Side-chain changes in a minibinder against a bacterial PIN domain protein

The target is a predicted nucleic acid-binding protein from bacteria that contains a PIN domain.

Target sequence: MIRVVVDSTPLIALSFIGRLDLLKALFDEVLVPASVYQEVVAQGRGRPGEEEVRQADWLVVRKPEQSLPLPPALLGLDRGEVDVILLAQEVMADWVLIDERLGRKIARALGLQVKGTLGVLLAAYHAGFLSRAEAEEAVDQLANSPIRISSRLAEWFKGQLSP

Starting binder sequence: GLSPEERREAIRAEAKRILRRLLNDPEFREELAEYQRTRDEEGFRFAVGFLFAILKSFERGIYEDLVRIAAAAFRELGLEEEFRAVQAAQ

Predicted complex (target, then binder):
Amino acid sequence: MIRVVVDSTPLIALSFIGRLDLLKALFDEVLVPASVYQEVVAQGRGRPGEEEVRQADWLVVRKPEQSLPLPPALLGLDRGEVDVILLAQEVMADWVLIDERLGRKIARALGLQVKGTLGVLLAAYHAGFLSRAEAEEAVDQLANSPIRISSRLAEWFKGQLSP
Amino acid sequence: GLSPEERREAIRAEAKRILRRLLNDPEFREELAEYQRTRDEEGFRFAVGFLFAILKSFERGIYEDLVRIAAAAFRELGLEEEFRAVQAAQ
């Protein structure tokens, strides 16, 4: 059983390109902290990607058990990232999905395995859930969207699709 | 449970593991390599300042141990003076 905990940015990005299904394809259980879910669906109504997340009844929405005081390493992160890390530790998740650079570094420092949105797309490509053409279209959609990725990351990603 | 002293030692051990993972983090290593290539003082100050922000969240005795370990790591990279400059600005 492969378990993942997802932050808001990867959730929105995959939803925006219409490929939130890749999470369901790659992972046996997809957890979203309640704070992250609220950020996306309650506070993000009408924004890109919100509707697909709202419709995805297979997402496991959960509030982490809060241990006070918080571990010192978490004090610099926003609430969504804190909750991703706390929930991942609680359920012993195999992966966390975080795109924000500082959140990624802290999650790795705490011993968690981290992927970003492009890591999910790459894993989907290697697993056969995306053709090369579909993977290239997905990254192009993200690069040309309000949920931007840098052209450098887009070019790196396309290089990973080579045989 | 753990006695207060045992808890403090567990926190110290965990803090040292966190620091070693931060110092060996591939994105952090890339930030240091970028500084050595471009001499981008602002990028270095940001990356090392972030490290200090995390270290300062620990109690003073543990913080001092972590700074000692970090300084030794930066000395091995030839960047101890630059590290100490960021420390002084904290």

All complex structures are predictions, and effects on binding are judged from their computed interfaces rather than measured.

The first design changes E to D at binder position 27, and predicted binding is greatly reduced. E27, in helix 2, forms salt bridges with target R101, R104 and R108, whereas the variant cannot be placed on the target with confidence. Aspartate keeps the charge but is one methylene shorter, which suggests that the carboxylate needs its full reach to meet these arginines. The starting sequence remains the working design.

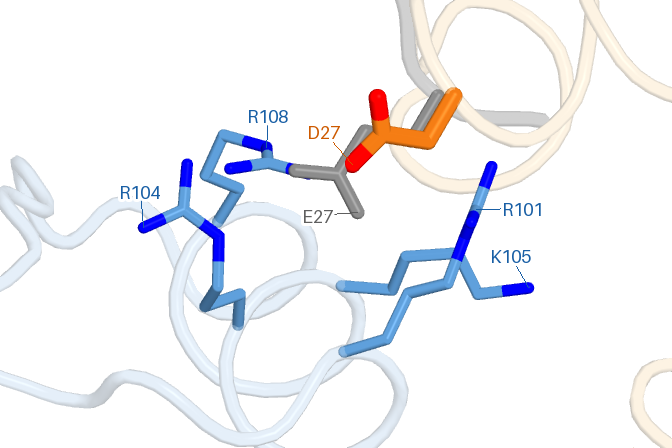
E to D at position 27 is overlaid on the earlier pose, with the old side chain gray, the new one orange and target R101, R104, K105 and R108 blue. Each close-up shows one of several predicted models, with close polar atoms joined by dashes; the text counts only contacts that most of the models share.

Changing R to Y at position 21 together with F to I at position 50 gives a large predicted loss. Binder R21, in helix 1, hydrogen-bonds to the backbone of target A109, while F50, in helix 3, rests against target L102, K105 and I106. The variant has no reliable binding mode and the two effects cannot be separated, so neither change is kept.

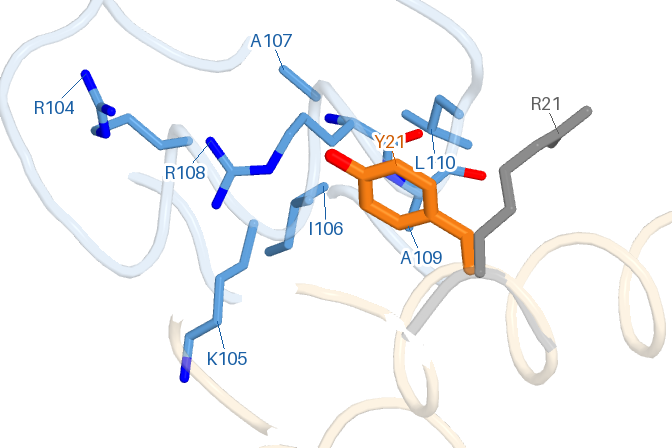
R to Y at position 21 is superposed on the earlier pose beside target residues R104 through L110.

With F to Q at position 50, the design ranks far better. Glutamine retains the contact with target L102 and hydrogen-bonds to K105, against which the ring only packed. Binder L22, I54 and S57 gain contacts with target K105, L102 and L75, respectively, although R21 leaves target G111 and E27 loses its salt bridge to target R101. A neutral amide probably suits this border between hydrophobic and charged surface better than a phenyl ring does. This becomes the working design.

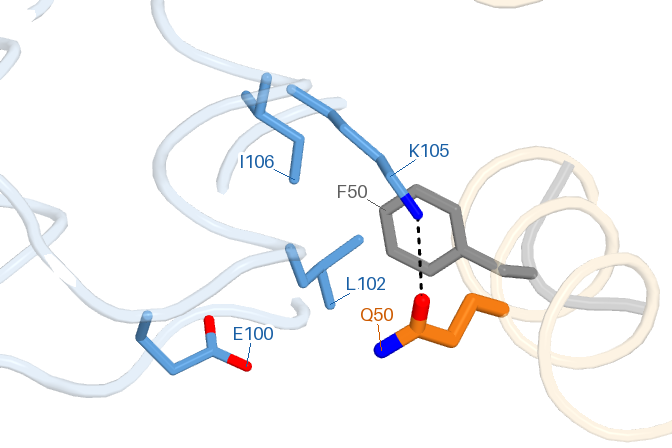
F to Q at position 50 is shown with target E100, L102, K105 and I106.

The next design pairs D to N at position 25 with F to W at position 46 and is far inferior by the score. Binder D25, in a loop, lies against target K105 and forms a salt bridge with R108, while F46, in helix 3, only grazes target R101. No confident complex emerges, and the pair is set aside. Losing the negative charge is a plausible cause, but this design does not isolate it.

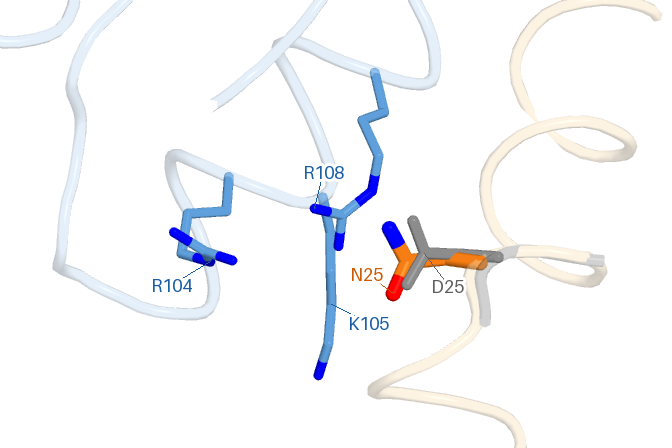
D to N at position 25 is placed on the earlier pose near target R104, K105 and R108.

Changing F to Y at position 58 is expected to enhance affinity. Either ring at this loop position lies against target P72, a common pairing of aromatic and proline residues, and binder E27 gains packing against target R104. The added hydroxyl shows no new contact in this model, so the local contacts do not explain the gain. Y58 joins Q50 in the working design.

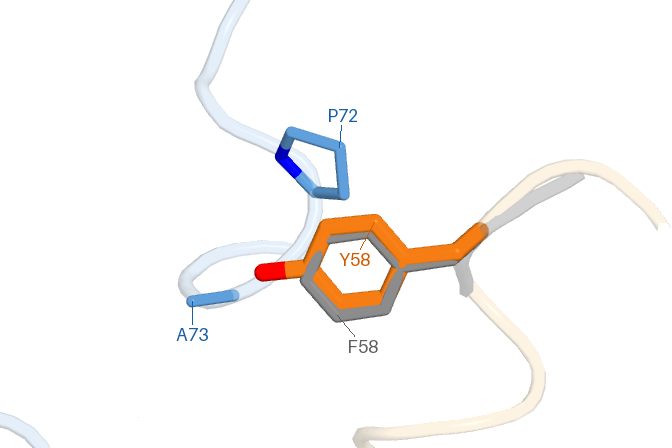
F to Y at position 58 appears beside target P72 and A73.

A change of E to K at position 34 ranks far worse and is dropped. Binder E34, in helix 2, makes only marginal contact with target R152, yet the lysine variant yields no dependable pose. Charges act beyond direct contact, so repulsion from that arginine may be responsible.

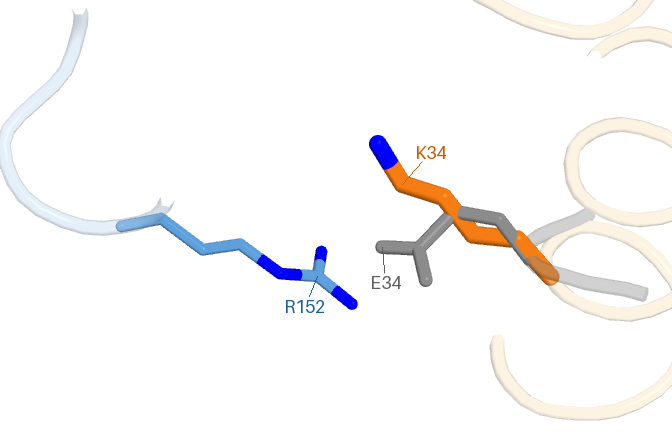
E to K at position 34 is overlaid on the earlier pose next to target R152.

When I to F at position 54 is combined with F to L at position 74, predicted binding is improved. In the working design, I54 of helix 3 touches target L102 and I106, whereas the phenylalanine spans target A73 and I106. Binder L22 now also reaches I106, Q50 hydrogen-bonds to target E100, and S57 to the backbone of target G76, while E27 gives up its packing against target R104. Position 74, in helix 4, has no consistent target contact with either side chain. A better fit of the ring is therefore the likelier explanation, although neither change is tested alone. Both are carried forward.

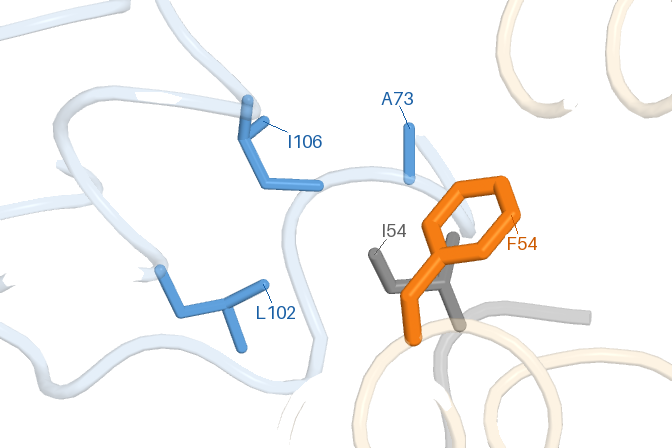
I to F at position 54 is shown among target A73, L102 and I106.

Predicted binding is essentially unchanged by F to H at position 46. The phenylalanine, which by now packs against target R101, gives way to a histidine that hydrogen-bonds to the same arginine. The two interactions appear to be of similar value, and the working design retains F46.

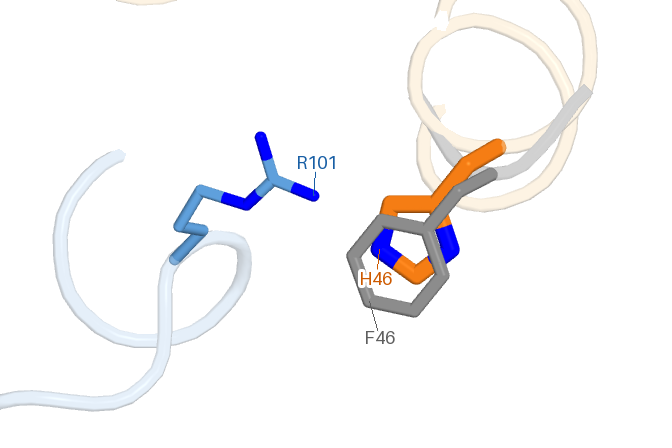
F to H at position 46 is drawn with target R101.

A large predicted loss follows from E to M at position 27. The glutamate forms salt bridges with target R104 and R108 and lies along the latter, while the methionine variant cannot be positioned reliably. Methionine offers length without charge, so reach alone is apparently insufficient. E27 stays.

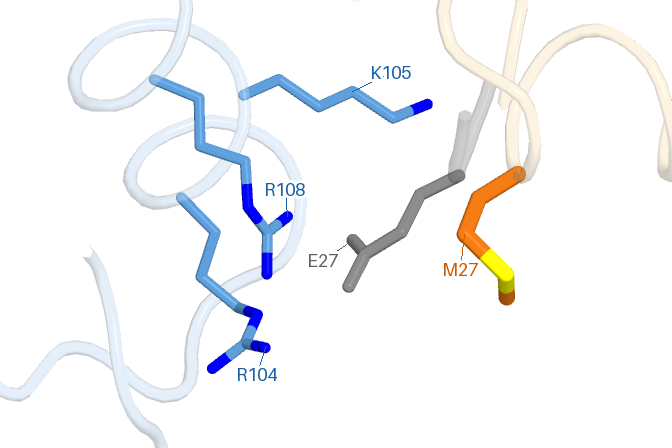
E to M at position 27 is shown near target R104, K105 and R108.

On its own, F to W at position 46 ranks about level with the working design and is not adopted. The indole rests on target R101 as the phenyl ring does, although binder Q50 loses its hydrogen bond to target E100. This tolerance points to D to N at position 25 as the damaging member of the earlier pair, with the caveat that the surrounding sequence has since changed.

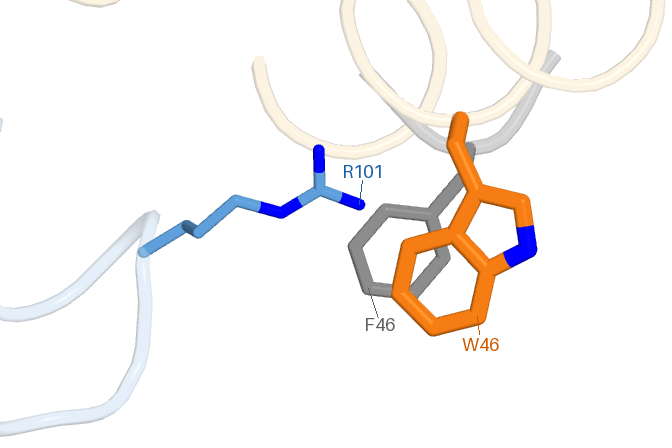
F to W at position 46 appears alongside target R101.

The design with D to Q at position 25 and E to Y at position 27 is expected to reduce affinity sharply. Both binder acids pair with target R108, and E27 also with R104. With neutral replacements no credible complex is obtained, presumably because this basic patch loses its countercharges, though the share of each change is unknown. Both acids are retained.

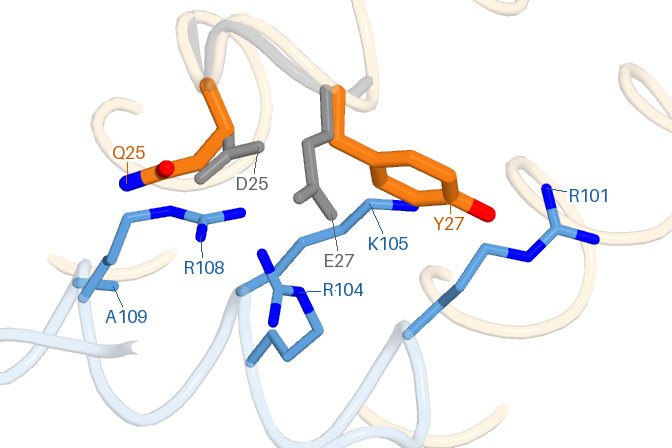
E to Y at position 27 and D to Q at position 25 are superposed on the earlier pose with target R101, R104, K105, R108 and A109.

Changing Q to V at position 50 is inferior by the score. Valine still touches target L102 but cannot hydrogen-bond to E100. Binder F28 also loses contact with target K105, and S57 its hydrogen bond to the backbone of target G76. Hydrophobic contact seems to supply only part of what glutamine provides, and Q50 remains.

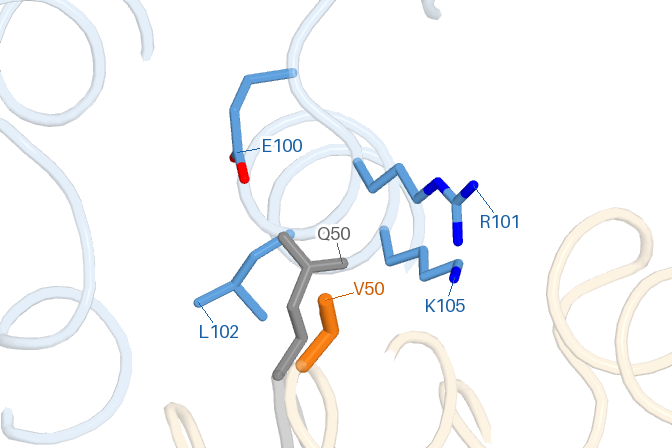
Q to V at position 50 is shown with target E100, R101, L102 and K105.

For E to K at position 27, predicted binding is strongly reduced. A positive charge replaces the carboxylate that pairs with target R104 and R108, probably turning attraction into repulsion, and the placement of the binder becomes uncertain. The working design is unaltered.

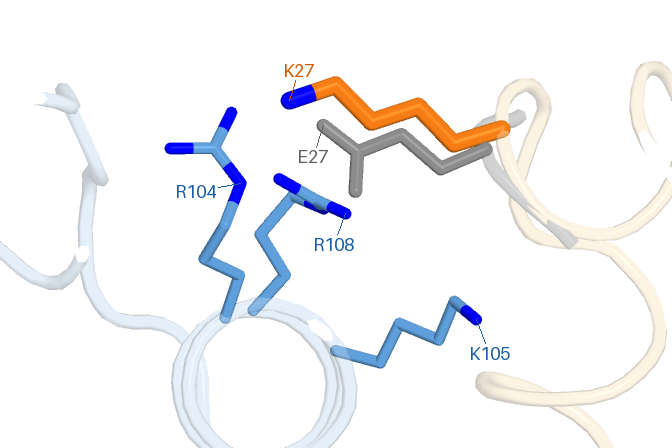
E to K at position 27 is drawn beside target R104, K105 and R108.

Together, F to E at position 46 and Q to W at position 50 rank worse. Binder E46 keeps the packing against target R101 and adds a salt bridge to it. W50 spreads over target E100, R101 and L102 without the hydrogen bond to E100, and binder S57 no longer packs against target P72. The bulky ring may cost more than the salt bridge returns, but the effects are not separated. Neither change is kept.

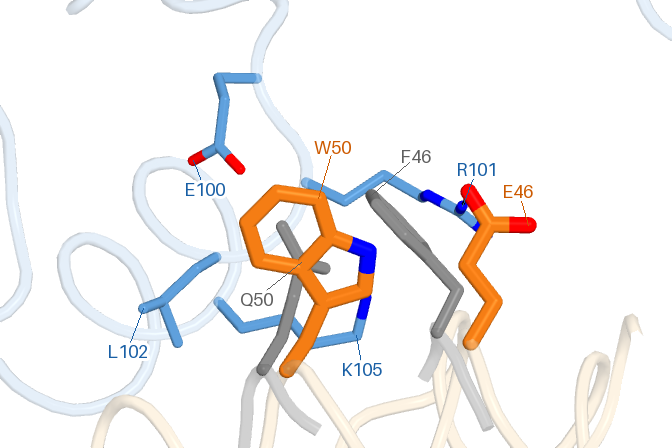
Q to W at position 50 and F to E at position 46 appear with target E100, R101, L102 and K105.

Combining R to E at position 21 with F to L at position 46 produces a large predicted loss. Binder E21 still touches target A109 but cannot donate a hydrogen bond to its backbone, and L46 does not maintain the contact with target R101. Binder E27 also loses packing against target R108, and S57 loses both its packing against target P72 and its hydrogen bond to G76. Either change could contribute to this apparent loosening, and both are discarded.

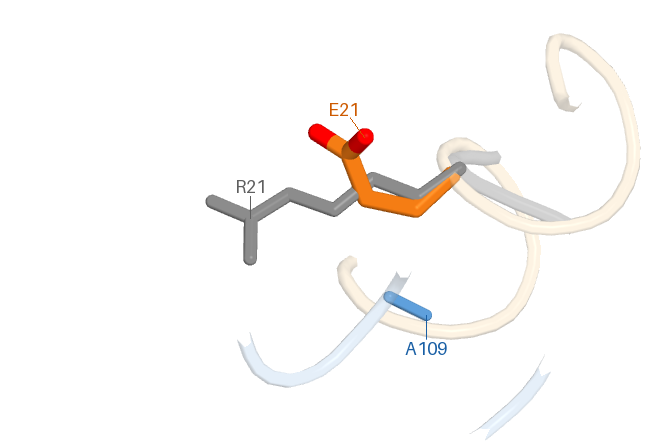
R to E at position 21 is shown next to target A109.

The change of Q to R at position 50 ranks far worse and is not retained. Glutamine hydrogen-bonds to target E100 and touches L102, whereas the arginine variant gives no trustworthy pose. Although arginine could in principle pair with E100, its length and charge probably fit poorly so close to target R101 and K105.

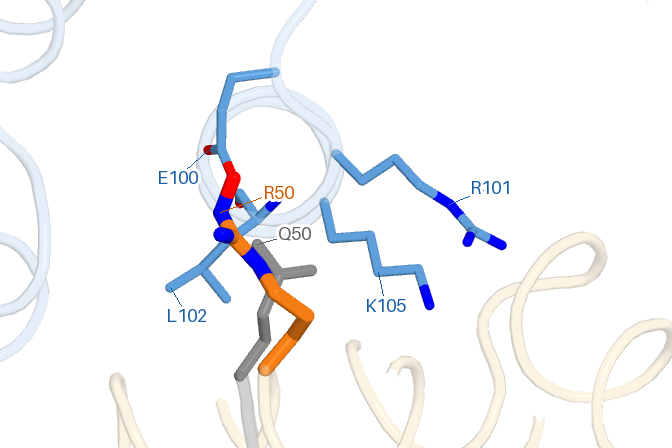
Q to R at position 50 is drawn among target E100, R101, L102 and K105.

The best design overall carries F to Q at position 50, I to F at position 54, F to Y at position 58 and F to L at position 74. It ranks far better than the start, and its interface is predicted with confidence.

Final binder sequence: GLSPEERREAIRAEAKRILRRLLNDPEFREELAEYQRTRDEEGFRFAVGQLFAFLKSYERGIYEDLVRIAAAALRELGLEEEFRAVQAAQ

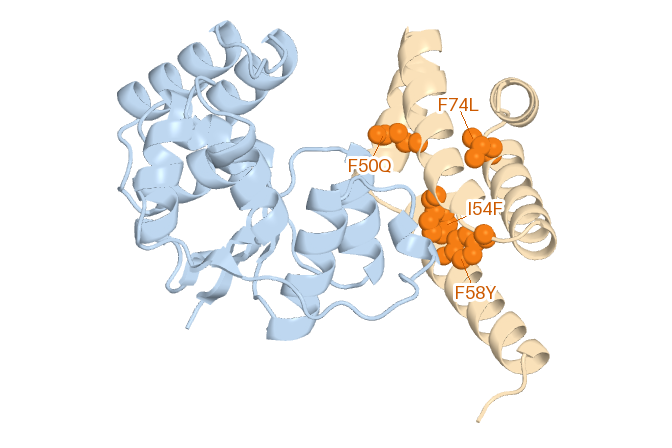
The whole final complex is shown with the target pale blue, the binder pale orange and the side chains that differ from the start as orange spheres.

The predictions favor a binder that meets this target's basic helical surface with acids. In the final complex, binder D25 pairs with target R108, E27 with R104 and R108, E31 with R101 and K105, and E34 with R152. Position 27 appears to need both the length and the charge of glutamate. Shortening it, neutralizing the acids at 25 and 27, or reversing the charge at 27 or 34 is best avoided.

On the neighboring nonpolar surface, the favored design sets binder I18 against target L110, L22 against I106 and A109, and F54 against A73 and I106. Tyrosine is preferred to phenylalanine at 58, where in the final model it covers target P72 and hydrogen-bonds to the backbone of A73. Binder R21 and S57 supply further hydrogen bonds to the target backbone, and both designs that replace R21, each alongside another change, rank far worse. The roles of binder I18, L22, E31 and S57 rest on modelled contacts alone.

Between these regions, the predictions favor a neutral polar glutamine at binder position 50 over phenylalanine, valine or arginine. Position 46 is more permissive, with phenylalanine, histidine and tryptophan all ranking about equally beside target R101.